Biochemist: The target is a YceD family protein from Paeniroseomonas aquatica: MPPELTLPEFHRPVPLGTVGQAGRRLALEATPEECAALAGRLGILDLASLTASLQLLPEEGGSVRVEGRLVARLTQACVVSLDPVGQAVDEEIAFRLLPPGREPQDGPDDIDEIESPDGIADLGEALAELLALALDPYPRAPAAELPAEAGGAVTGGFAALAALRRKG

The starting nanobody is: QVKLEESGGGLVQAGGSLRLSCAASGSIDGLASIGWFRQAPGKEREFVADIIIRSGVKYYADSVKGRFTIYRDNYKNTVYLQMNSLKPEDTAVYYCNAQSQDVFEDYWGQGTQVTVSS

In silico complex, binder last:
Amino acid sequence: MPPELTLPEFHRPVPLGTVGQAGRRLALEATPEECAALAGRLGILDLASLTASLQLLPEEGGSVRVEGRLVARLTQACVVSLDPVGQAVDEEIAFRLLPPGREPQDGPDDIDEIESPDGIADLGEALAELLALALDPYPRAPAAELPAEAGGAVTGGFAALAALRRKG
Amino acid sequence: QVKLEESGGGLVQAGGSLRLSCAASGSIDGLASIGWFRQAPGKEREFVADIIIRSGVKYYADSVKGRFTIYRDNYKNTVYLQMNSLKPEDTAVYYCNAQSQDVFEDYWGQGTQVTVSS
């Protein structure tokens, strides 16, 4: 049995050669199943939606510039209380897809470059990686900066303990 | 197959408003998006706005953001483009577009002319 690298959870392959000289616009949306798999991969509580609108623009030398906007709705665990924290990602994105045989390099425009083996780019995987970079590394519920011994509510198991000590 | 029919174009003074409609006939279950492109004389067709069918997320070109609003009527399979604060630069043929989920196949309407006079 060949060691199959697992397909990316959000797999949207696009052959670079199908991008005509006028460019191409693509709309992408992860299915609910893809969102669930990505939530597991990203270590978040839930991914409610992941969408993008991308413009693909051919460049001399065979590369393709991608510009667009990434939109996601998700839930992370608060770093203080572990309670669910809703997050919205809405970011403009840009990257370059390189033709086979070209390696990423530090360019004057400082844009991320992605290799496209066999001339095929997986835009779903690219978006998943960009989403990972956009996650809040320290998500916090607005009211739960610290466990609330001073009368504020805590959530989860600590809330139950605090309630037992409190005079109602 | 999906068929798209645009309406609502016309002549309007700068600063005015128009609402375009795109009626989709056939099944939309296989579509990722419905939206609008435009093409001015001598220029390439350019993206204006779309809405993602399942999630309802809306995308806009920078040149129209804040002025144009895309809506979908779930009961009629109709997508609307409300165009406010129109400028002469918005003059173009506006095309409805739908894109399939699986293979990024595009479907196009016949277009409706929008002309904005100074």
């Amino acid at each position: 049995m060949p060691p199959e690298l697992t397909l990316p959870e959000f797999h949207r392959p696009v052959p670079l050669g199908t991008v005509g000289q006028a460019g191409r616009r693509l709309a992408l949306e992860a299915t609910p199943e893809e969102c669930a798999a990505l939530a597991g991969r990203l270590g978040i509580l839930d991914l409610a939606s992941l969408t993008a609108s991308l413009q693909l623009l051919p460049e001399e030398g065979g590369s393709v510039r991608v510009e667009g906007r990434l939109v996601a709705r998700l839930t992370q665990a608060c770093v203080v209380s572990l309670d669910p924290v809703g997050q919205a990602v809405d970011e403009e994105i840009a990257f370059r897809l390189l033709p086979p045989g070209r390696e990423p390099q530090d360019g004057p425009d400082d844009i991320d470059e992605i290799e496209s083996p066999d001339g095929i780019a997986d835009l779903g995987e690219a978006l998943a990686e960009l989403l990972a970079l956009a996650l809040d590394p320290y998500p916090r519920a607005p009211a739960a900066e610290l466990p609330a011994e001073a009368g504020g509510a805590v959530t989860g198991g600590f809330a139950a303990l605090a309630a037992l000590r409190r005079k109602g | 197959q999906v068929k798209l029919e645009e309406s609502g174009g016309g002549l309007v003074q700068a600063g005015g408003s128009l609402r375009l409609s795109c009626a989709a006939s056939g099944s939309i279950d296989g579509l990722a998006s419905i939206g609008w492109f435009r093409q001015a004389p001598g220029k390439e067709r350019e993206f204006v706005a779309d809405i993602i069918i399942r999630s309802g997320v809306k995308y806009y070109a920078d040149s129209v953001k804040g002025r144009f609003t895309i809506y979908r009527d779930n009961y009629k399979n109709t997508v609307y483009l409300q165009m406010n604060s129109l400028k002469p630069e918005d003059t173009a043929v506006y095309y409805c577009n739908a894109q399939s989920q699986d293979v990024f196949e595009d479907y196009w309407g016949q277009g409706t002319q929008v002309t904005v006079s100074s």

Structural biologist: Every structure and outcome here is a model's prediction, plausible but untested by experiment.

Biochemist: What happens with R54V+Q99Y in the binder?

Structural biologist: That design ranks far worse, so the start remains our template. Arg54 in CDR2 forms a salt bridge with target Glu29 and rests against Pro32, while Gln99 in CDR3 hydrogen-bonds to the target backbone at Arg25 and Ala27. The mutant has no reliable placement, and either the lost charge or the lost amide could be responsible.

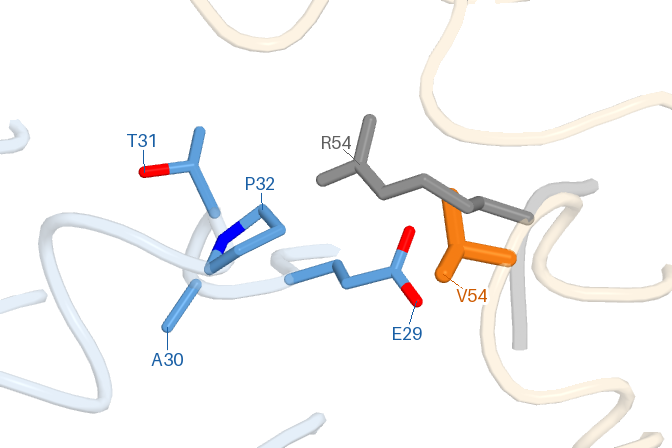
R54V beside target Glu29 and Pro32, with the old side chain gray, the new one orange and target residues blue. Only one of the repeated predictions is pictured each time, with dashes for its possible hydrogen bonds; a bond that most other predictions lack is treated as absent in the text.

Biochemist: And S33E+D106T?

Structural biologist: It comes out far behind, with no clear binding mode. Ser33 in CDR1 only grazes target Ala27, and Asp106 in CDR3 pairs with target Arg24. Threonine cannot keep that salt bridge, and glutamate may fit poorly beside a small nonpolar residue, but the effects can't be separated.

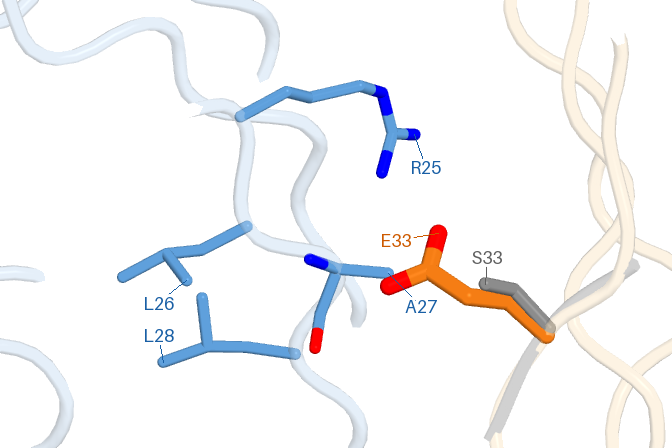
S33E laid onto the template's pose, near target Leu26, Ala27 and Leu28.

Biochemist: How does S33T+Y59V fare?

Structural biologist: By the model, it is much less likely to bind. Tyr59 in CDR2 hydrogen-bonds to target Thr51 and Ala52 and lies against Ser53, Arg69 and Val71. Valine offers no side-chain hydrogen bond, which may matter, but binder position 33 also gains a methyl group, and the new complex is too uncertain to interpret.

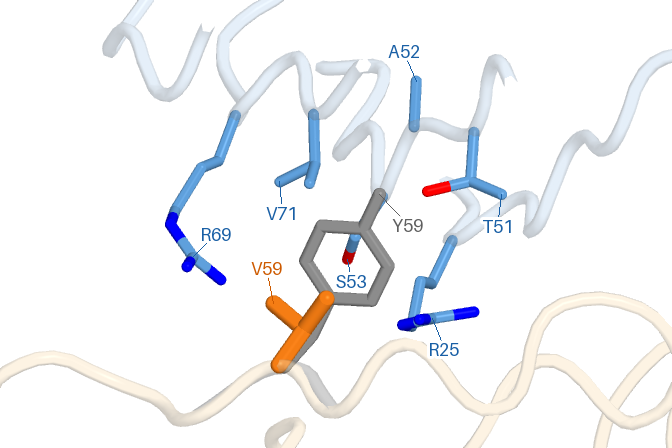
Y59V superimposed on the template's pose, with target Thr51, Ser53, Arg69 and Val71.

Biochemist: What about Y59R alone?

Structural biologist: It is far inferior by the score, and the model cannot settle where it sits. The tyrosine's neighbours include target Arg69, so I infer that a long, positive side chain meets repulsion there.

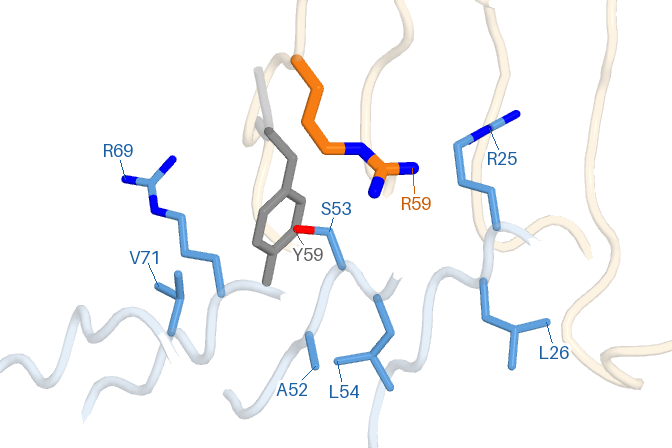
Y59R among target Arg25, Ser53, Arg69 and Val71.

Biochemist: What does D50P+Y59H do?

Structural biologist: This one ranks much worse too, without a dependable pose. Asp50 in CDR2 makes a salt bridge with target Arg25. Proline removes that charge and could distort the binder's strand, while histidine may not reproduce the tyrosine's hydrogen bonds.

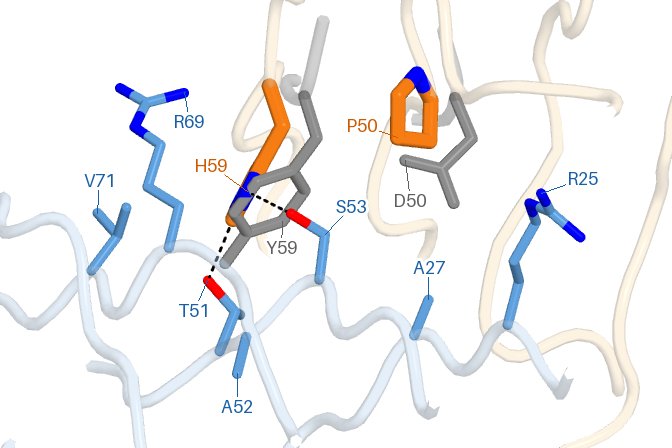
D50P+Y59H near target Arg25, Thr51, Ser53 and Arg69.

Biochemist: Where does G30S+I52F+F104Y land?

Structural biologist: It comes out ahead and becomes the template. Position 30 in CDR1 makes no lasting contact either way. In CDR2, Phe52 keeps isoleucine's contacts with target Glu29 and Thr51, and its broader ring also reaches Ala27 and Leu28.

In CDR3, Phe104 lies against target Arg12, Val14, Leu26 and Leu28, whereas Tyr104 meets Pro15 and hydrogen-bonds to the Pro13 backbone. Binder Val103 takes over the Leu28 contact and a backbone bond to target Arg24, though binder Lys58 loses its backbone bond to target Arg69. Wider coverage and the new hydroxyl may both help, but no single mutation can take the credit.

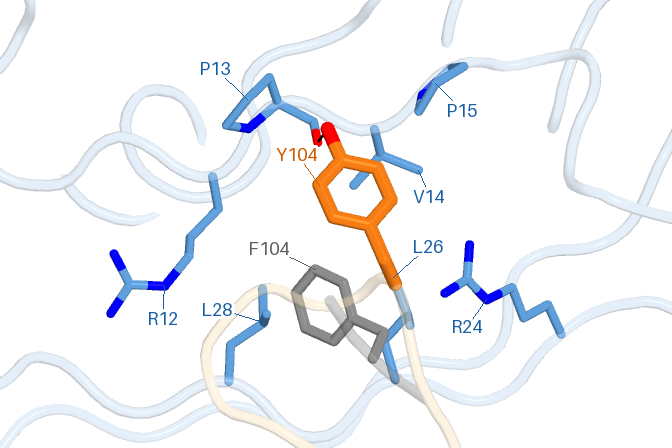
F104Y with target Pro13, Val14, Pro15, Leu26 and Leu28.

Biochemist: On that template, what about S33T+V103G?

Structural biologist: It ranks about level, so neither mutation is kept. Thr33 only brushes target Ala27, as serine does. Gly103 gives up valine's contacts with target Arg12 and Leu28, and binder Tyr104 slips off target Pro15. The bond from position 103 to target Arg24 survives, since a backbone bond needs no side chain.

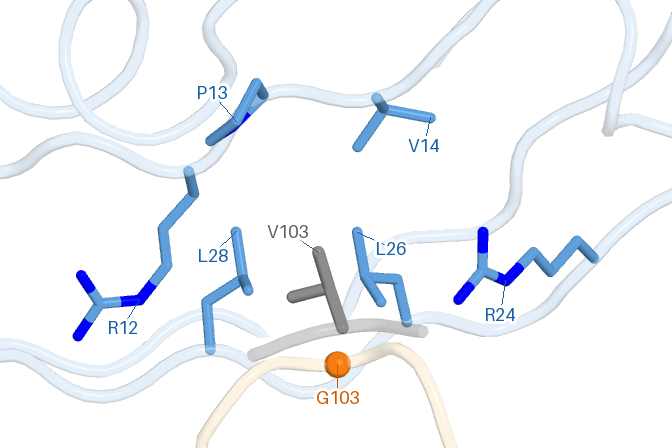
V103G near target Arg12, Arg24 and Leu28.

Biochemist: And Y59R+Y104D?

Structural biologist: The prediction puts it far behind, with no trustworthy pose. Arginine again replaces a ring beside target Arg69, and aspartate is probably too short and charged to replace Tyr104 against target Pro13 and Pro15. Given its earlier result, Y59R alone might explain the drop.

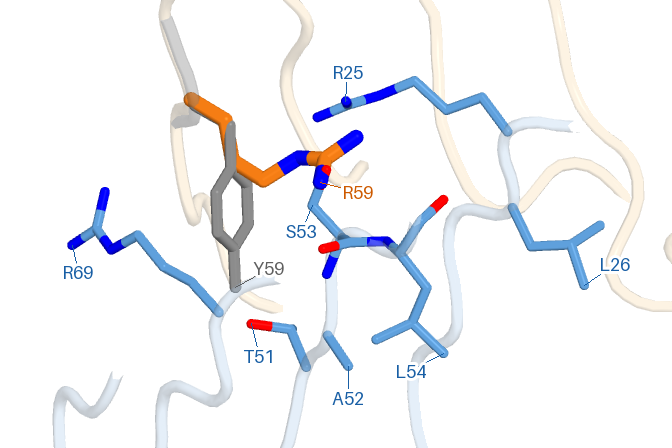
Y59R laid onto the template's pose, beside target Arg25, Ser53 and Arg69.

Biochemist: How does F52L+Y104F compare?

Structural biologist: It ranks worse. Leu52 touches target Glu29 and Thr51 but no longer covers Ala27 and Leu28. Phe104 returns to its original, largely hydrophobic site and gives up the bond to target Pro13. This suggests that Phe52, Tyr104 or both contribute to the earlier gain.

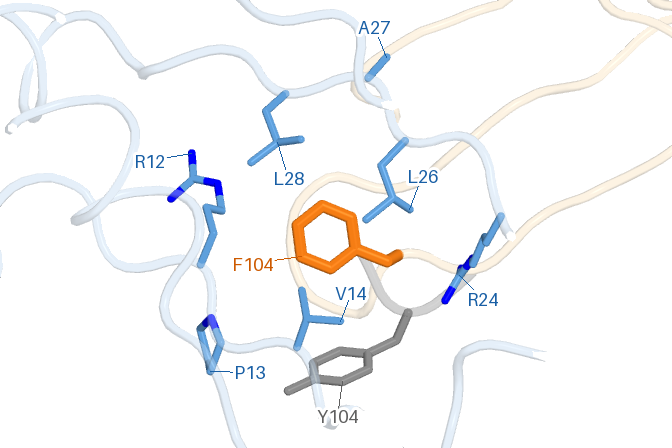
Y104F among target Arg12, Pro13, Val14, Leu26 and Leu28.

Biochemist: What comes of F52K+V57L?

Structural biologist: The model finds it much less likely to bind and cannot place it reliably. Lysine might seem a partner for target Glu29, but it lacks the flat face that Phe52 spreads from target Ala27 to Thr51. Leucine also enlarges CDR2 position 57, near target Val71, so crowding is another possibility.

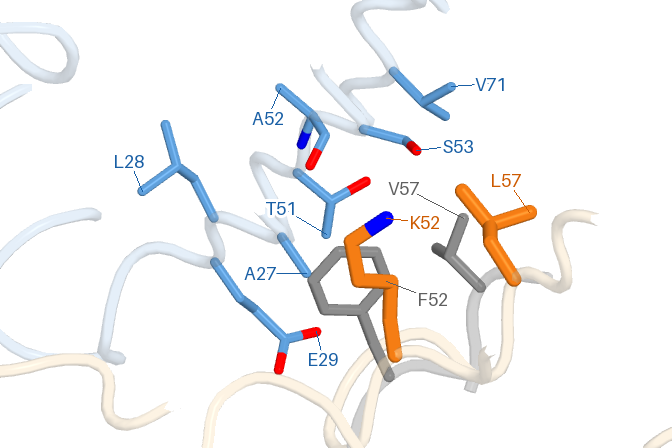
F52K+V57L facing target Ala27, Glu29, Thr51 and Val71.

Biochemist: What about Y59S alone?

Structural biologist: It is superior by the score and is carried forward. Ser59 trades tyrosine's hydrogen bond to target Thr51, and its ring contacts, for a hydrogen bond to target Ser53. Binder Lys58 regains its backbone bond to target Arg69, and binder Arg54 touches target Glu29 again. A small polar residue perhaps lets CDR2 settle more comfortably, so a side chain with many contacts need not be the best fit.

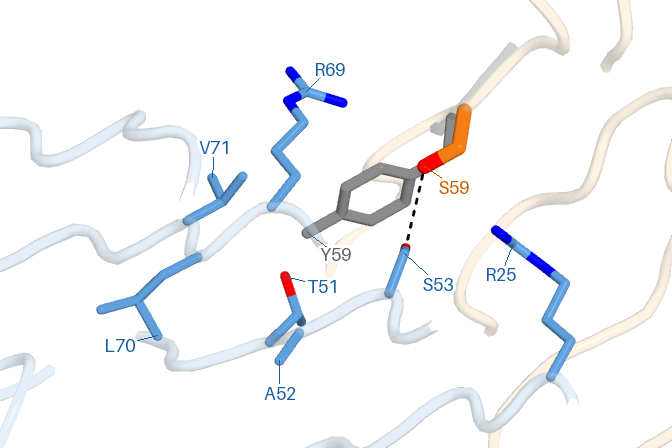
Y59S beside target Thr51, Ser53 and Arg69.

Biochemist: With Ser59 in place, what does F52G do?

Structural biologist: It falls far behind, and its placement becomes uncertain. Glycine removes the ring covering target Ala27, Leu28, Glu29 and Thr51, and it loosens the backbone. Either effect could explain why this position seems to need a substantial side chain.

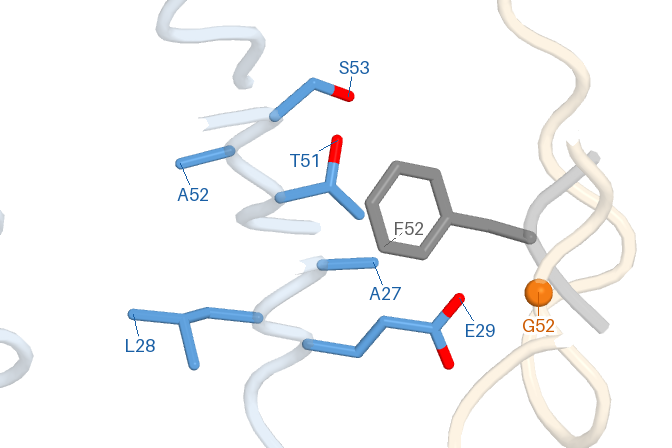
F52G opposite target Ala27, Leu28, Glu29 and Thr51.

Biochemist: And A32G+D50N?

Structural biologist: That design is far inferior by the score. Gly32 in CDR1 loses alanine's faint contact with target Ala27 and Glu29, and Asn50 loses the salt bridge to target Arg25. The binder shifts, taking its Arg54 off target Glu29 and Ala30 and its Val57 off target Val71. Asparagine is about aspartate's size, so I suspect the missing charge, though the glycine may contribute.

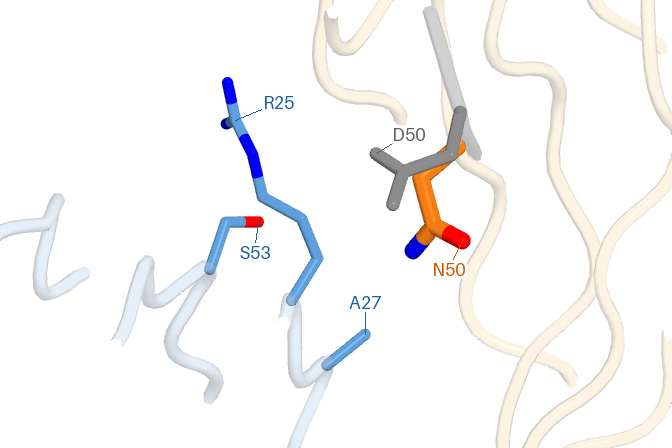
D50N near target Arg25, Ala27 and Ser53.

Biochemist: How about D50G+F52L+S55Q?

Structural biologist: It ranks far worse, with no convincing arrangement on the target. It removes the partner of target Arg25 and the ring over target Ala27. It also lengthens Ser55 in CDR2, which bonds to target Glu29 through both backbone and side chain. Any of these could hurt.

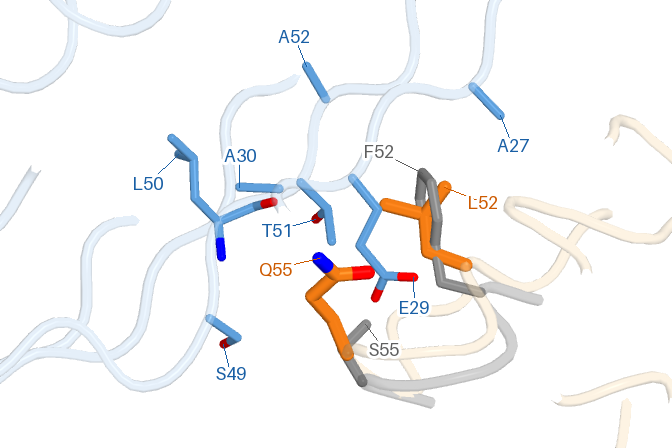
F52L+S55Q laid onto the template's pose, near target Ala27, Glu29 and Thr51.

Biochemist: What does V103G do by itself?

Structural biologist: The result is roughly a tie, and the template keeps valine. Gly103 loses contact with target Leu28 but holds the backbone bond to Arg24. Binder Tyr104 gains contact with target Pro13, while binder Arg54 eases off target Glu29. At position 103, the backbone appears to matter more than the side chain.

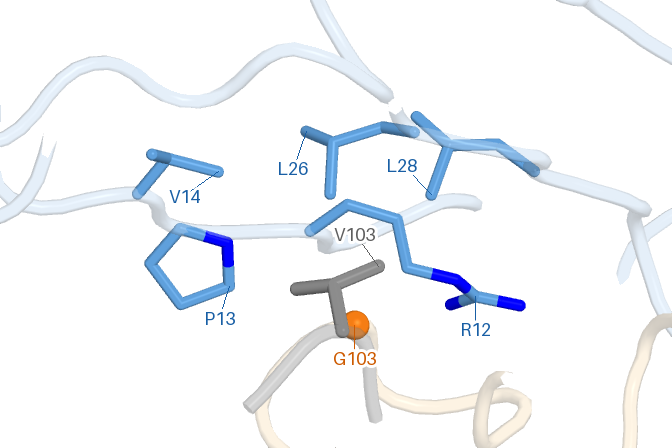
V103G with target Pro13, Leu26 and Leu28.

Biochemist: And S55F?

Structural biologist: By the model, binding is far less likely. The serine's hydrogen bonds to target Glu29 disappear, and the binder adopts another pose, with Phe55 against target Ala27, Leu28 and Thr51. That is the patch binder Phe52 covers in the template. A bulky ring without a hydroxyl seems a poor match for the original polar site.

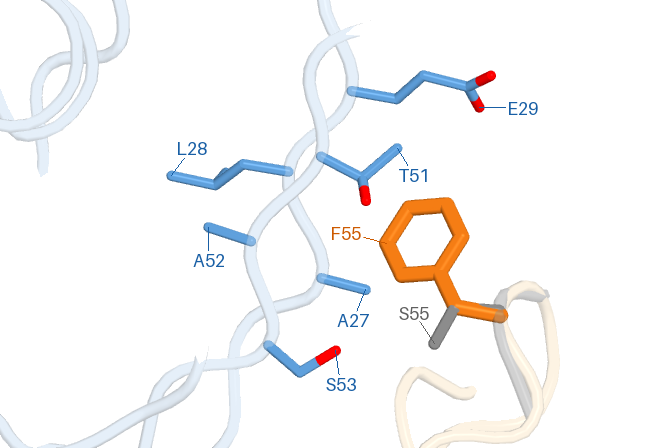
S55F near target Ala27, Leu28, Glu29 and Thr51, with the old binder laid onto the new pose.

Biochemist: How does A32V+S33T turn out?

Structural biologist: It ranks better and becomes the template. Alanine and serine only skim target Ala27, whereas Val32 and Thr33 both sit against it, although binder Phe52 loses contact with target Leu28. The branched side chains plausibly fill the space left around that small alanine. S33T brings no gain in its earlier pairings, so Val32 or the combination may be responsible, but neither mutation is tested alone.

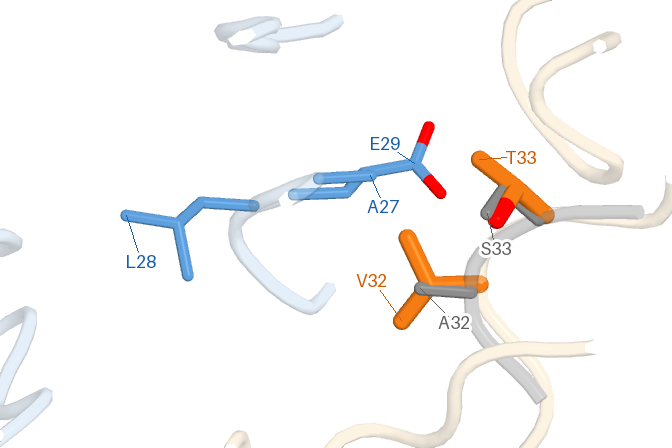
A32V+S33T beside target Ala27, Leu28 and Glu29.

Biochemist: What about R54E+Y104D?

Structural biologist: It comes out far behind in the prediction. In the template, Arg54 bonds to the backbone of target Ala30 and leans on Pro32, while Tyr104 bonds to the backbone of target Pro13 and lies along Val14 and Pro15. Neither acidic replacement keeps a stable contact, and the binder sits differently. Glu54 may be repelled by target Glu29, and Asp104 lacks the ring's reach.

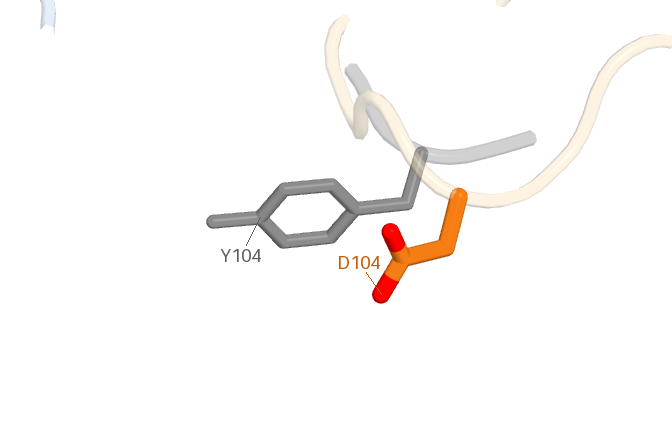
Y104D with the old binder laid onto the new pose and no target residue close enough to draw.

Biochemist: Which design is best overall?

Structural biologist: The one carrying G30S+A32V+S33T+I52F+Y59S+F104Y, which ranks far better than the start and has a confidently predicted interface. Its sequence is: QVKLEESGGGLVQAGGSLRLSCAASGSIDSLVTIGWFRQAPGKEREFVADIFIRSGVKSYADSVKGRFTIYRDNYKNTVYLQMNSLKPEDTAVYYCNAQSQDVYEDYWGQGTQVTVSS

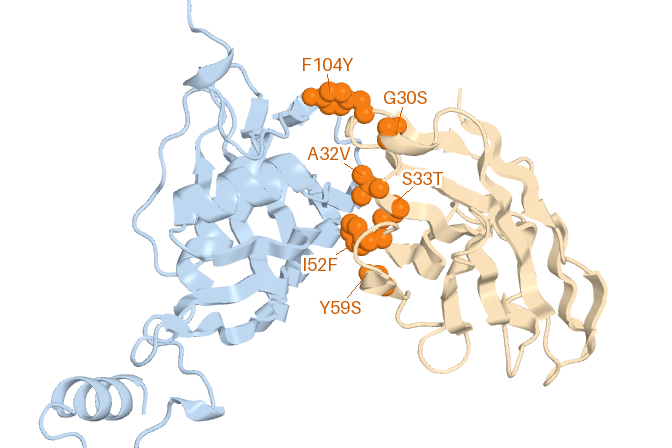
The final complex, with the target pale blue, the binder pale orange and side chains that differ from the start as orange spheres.

Biochemist: So what does this target want from a binder?

Structural biologist: The predictions favor a binder that follows the target strand from Arg24 to Glu29. In CDR2, that means an acidic Asp50 for target Arg25, an aromatic Phe52 over target Ala27, Glu29 and Thr51, and Arg54 reaching target Ala30 and Pro32. Small, polar serines suit binder positions 55 and 59, facing target Glu29 and Ser53. In CDR1, the compact, branched pair Val32 and Thr33 fits around target Ala27.

In CDR3, the favored design hydrogen-bonds to the target backbone, using Gln99 at target Arg25 and Ala27 and Tyr104 at target Pro13. Binder position 103 holds target Arg24 through a backbone bond and accepts valine or glycine.

The clearest things to avoid in the binder, each tested alone, are glycine at 52, phenylalanine at 55 and arginine at 59. The predictions also disfavor removing the charge at 50 or placing acids at 54 and 104, though that evidence comes only from combined mutations.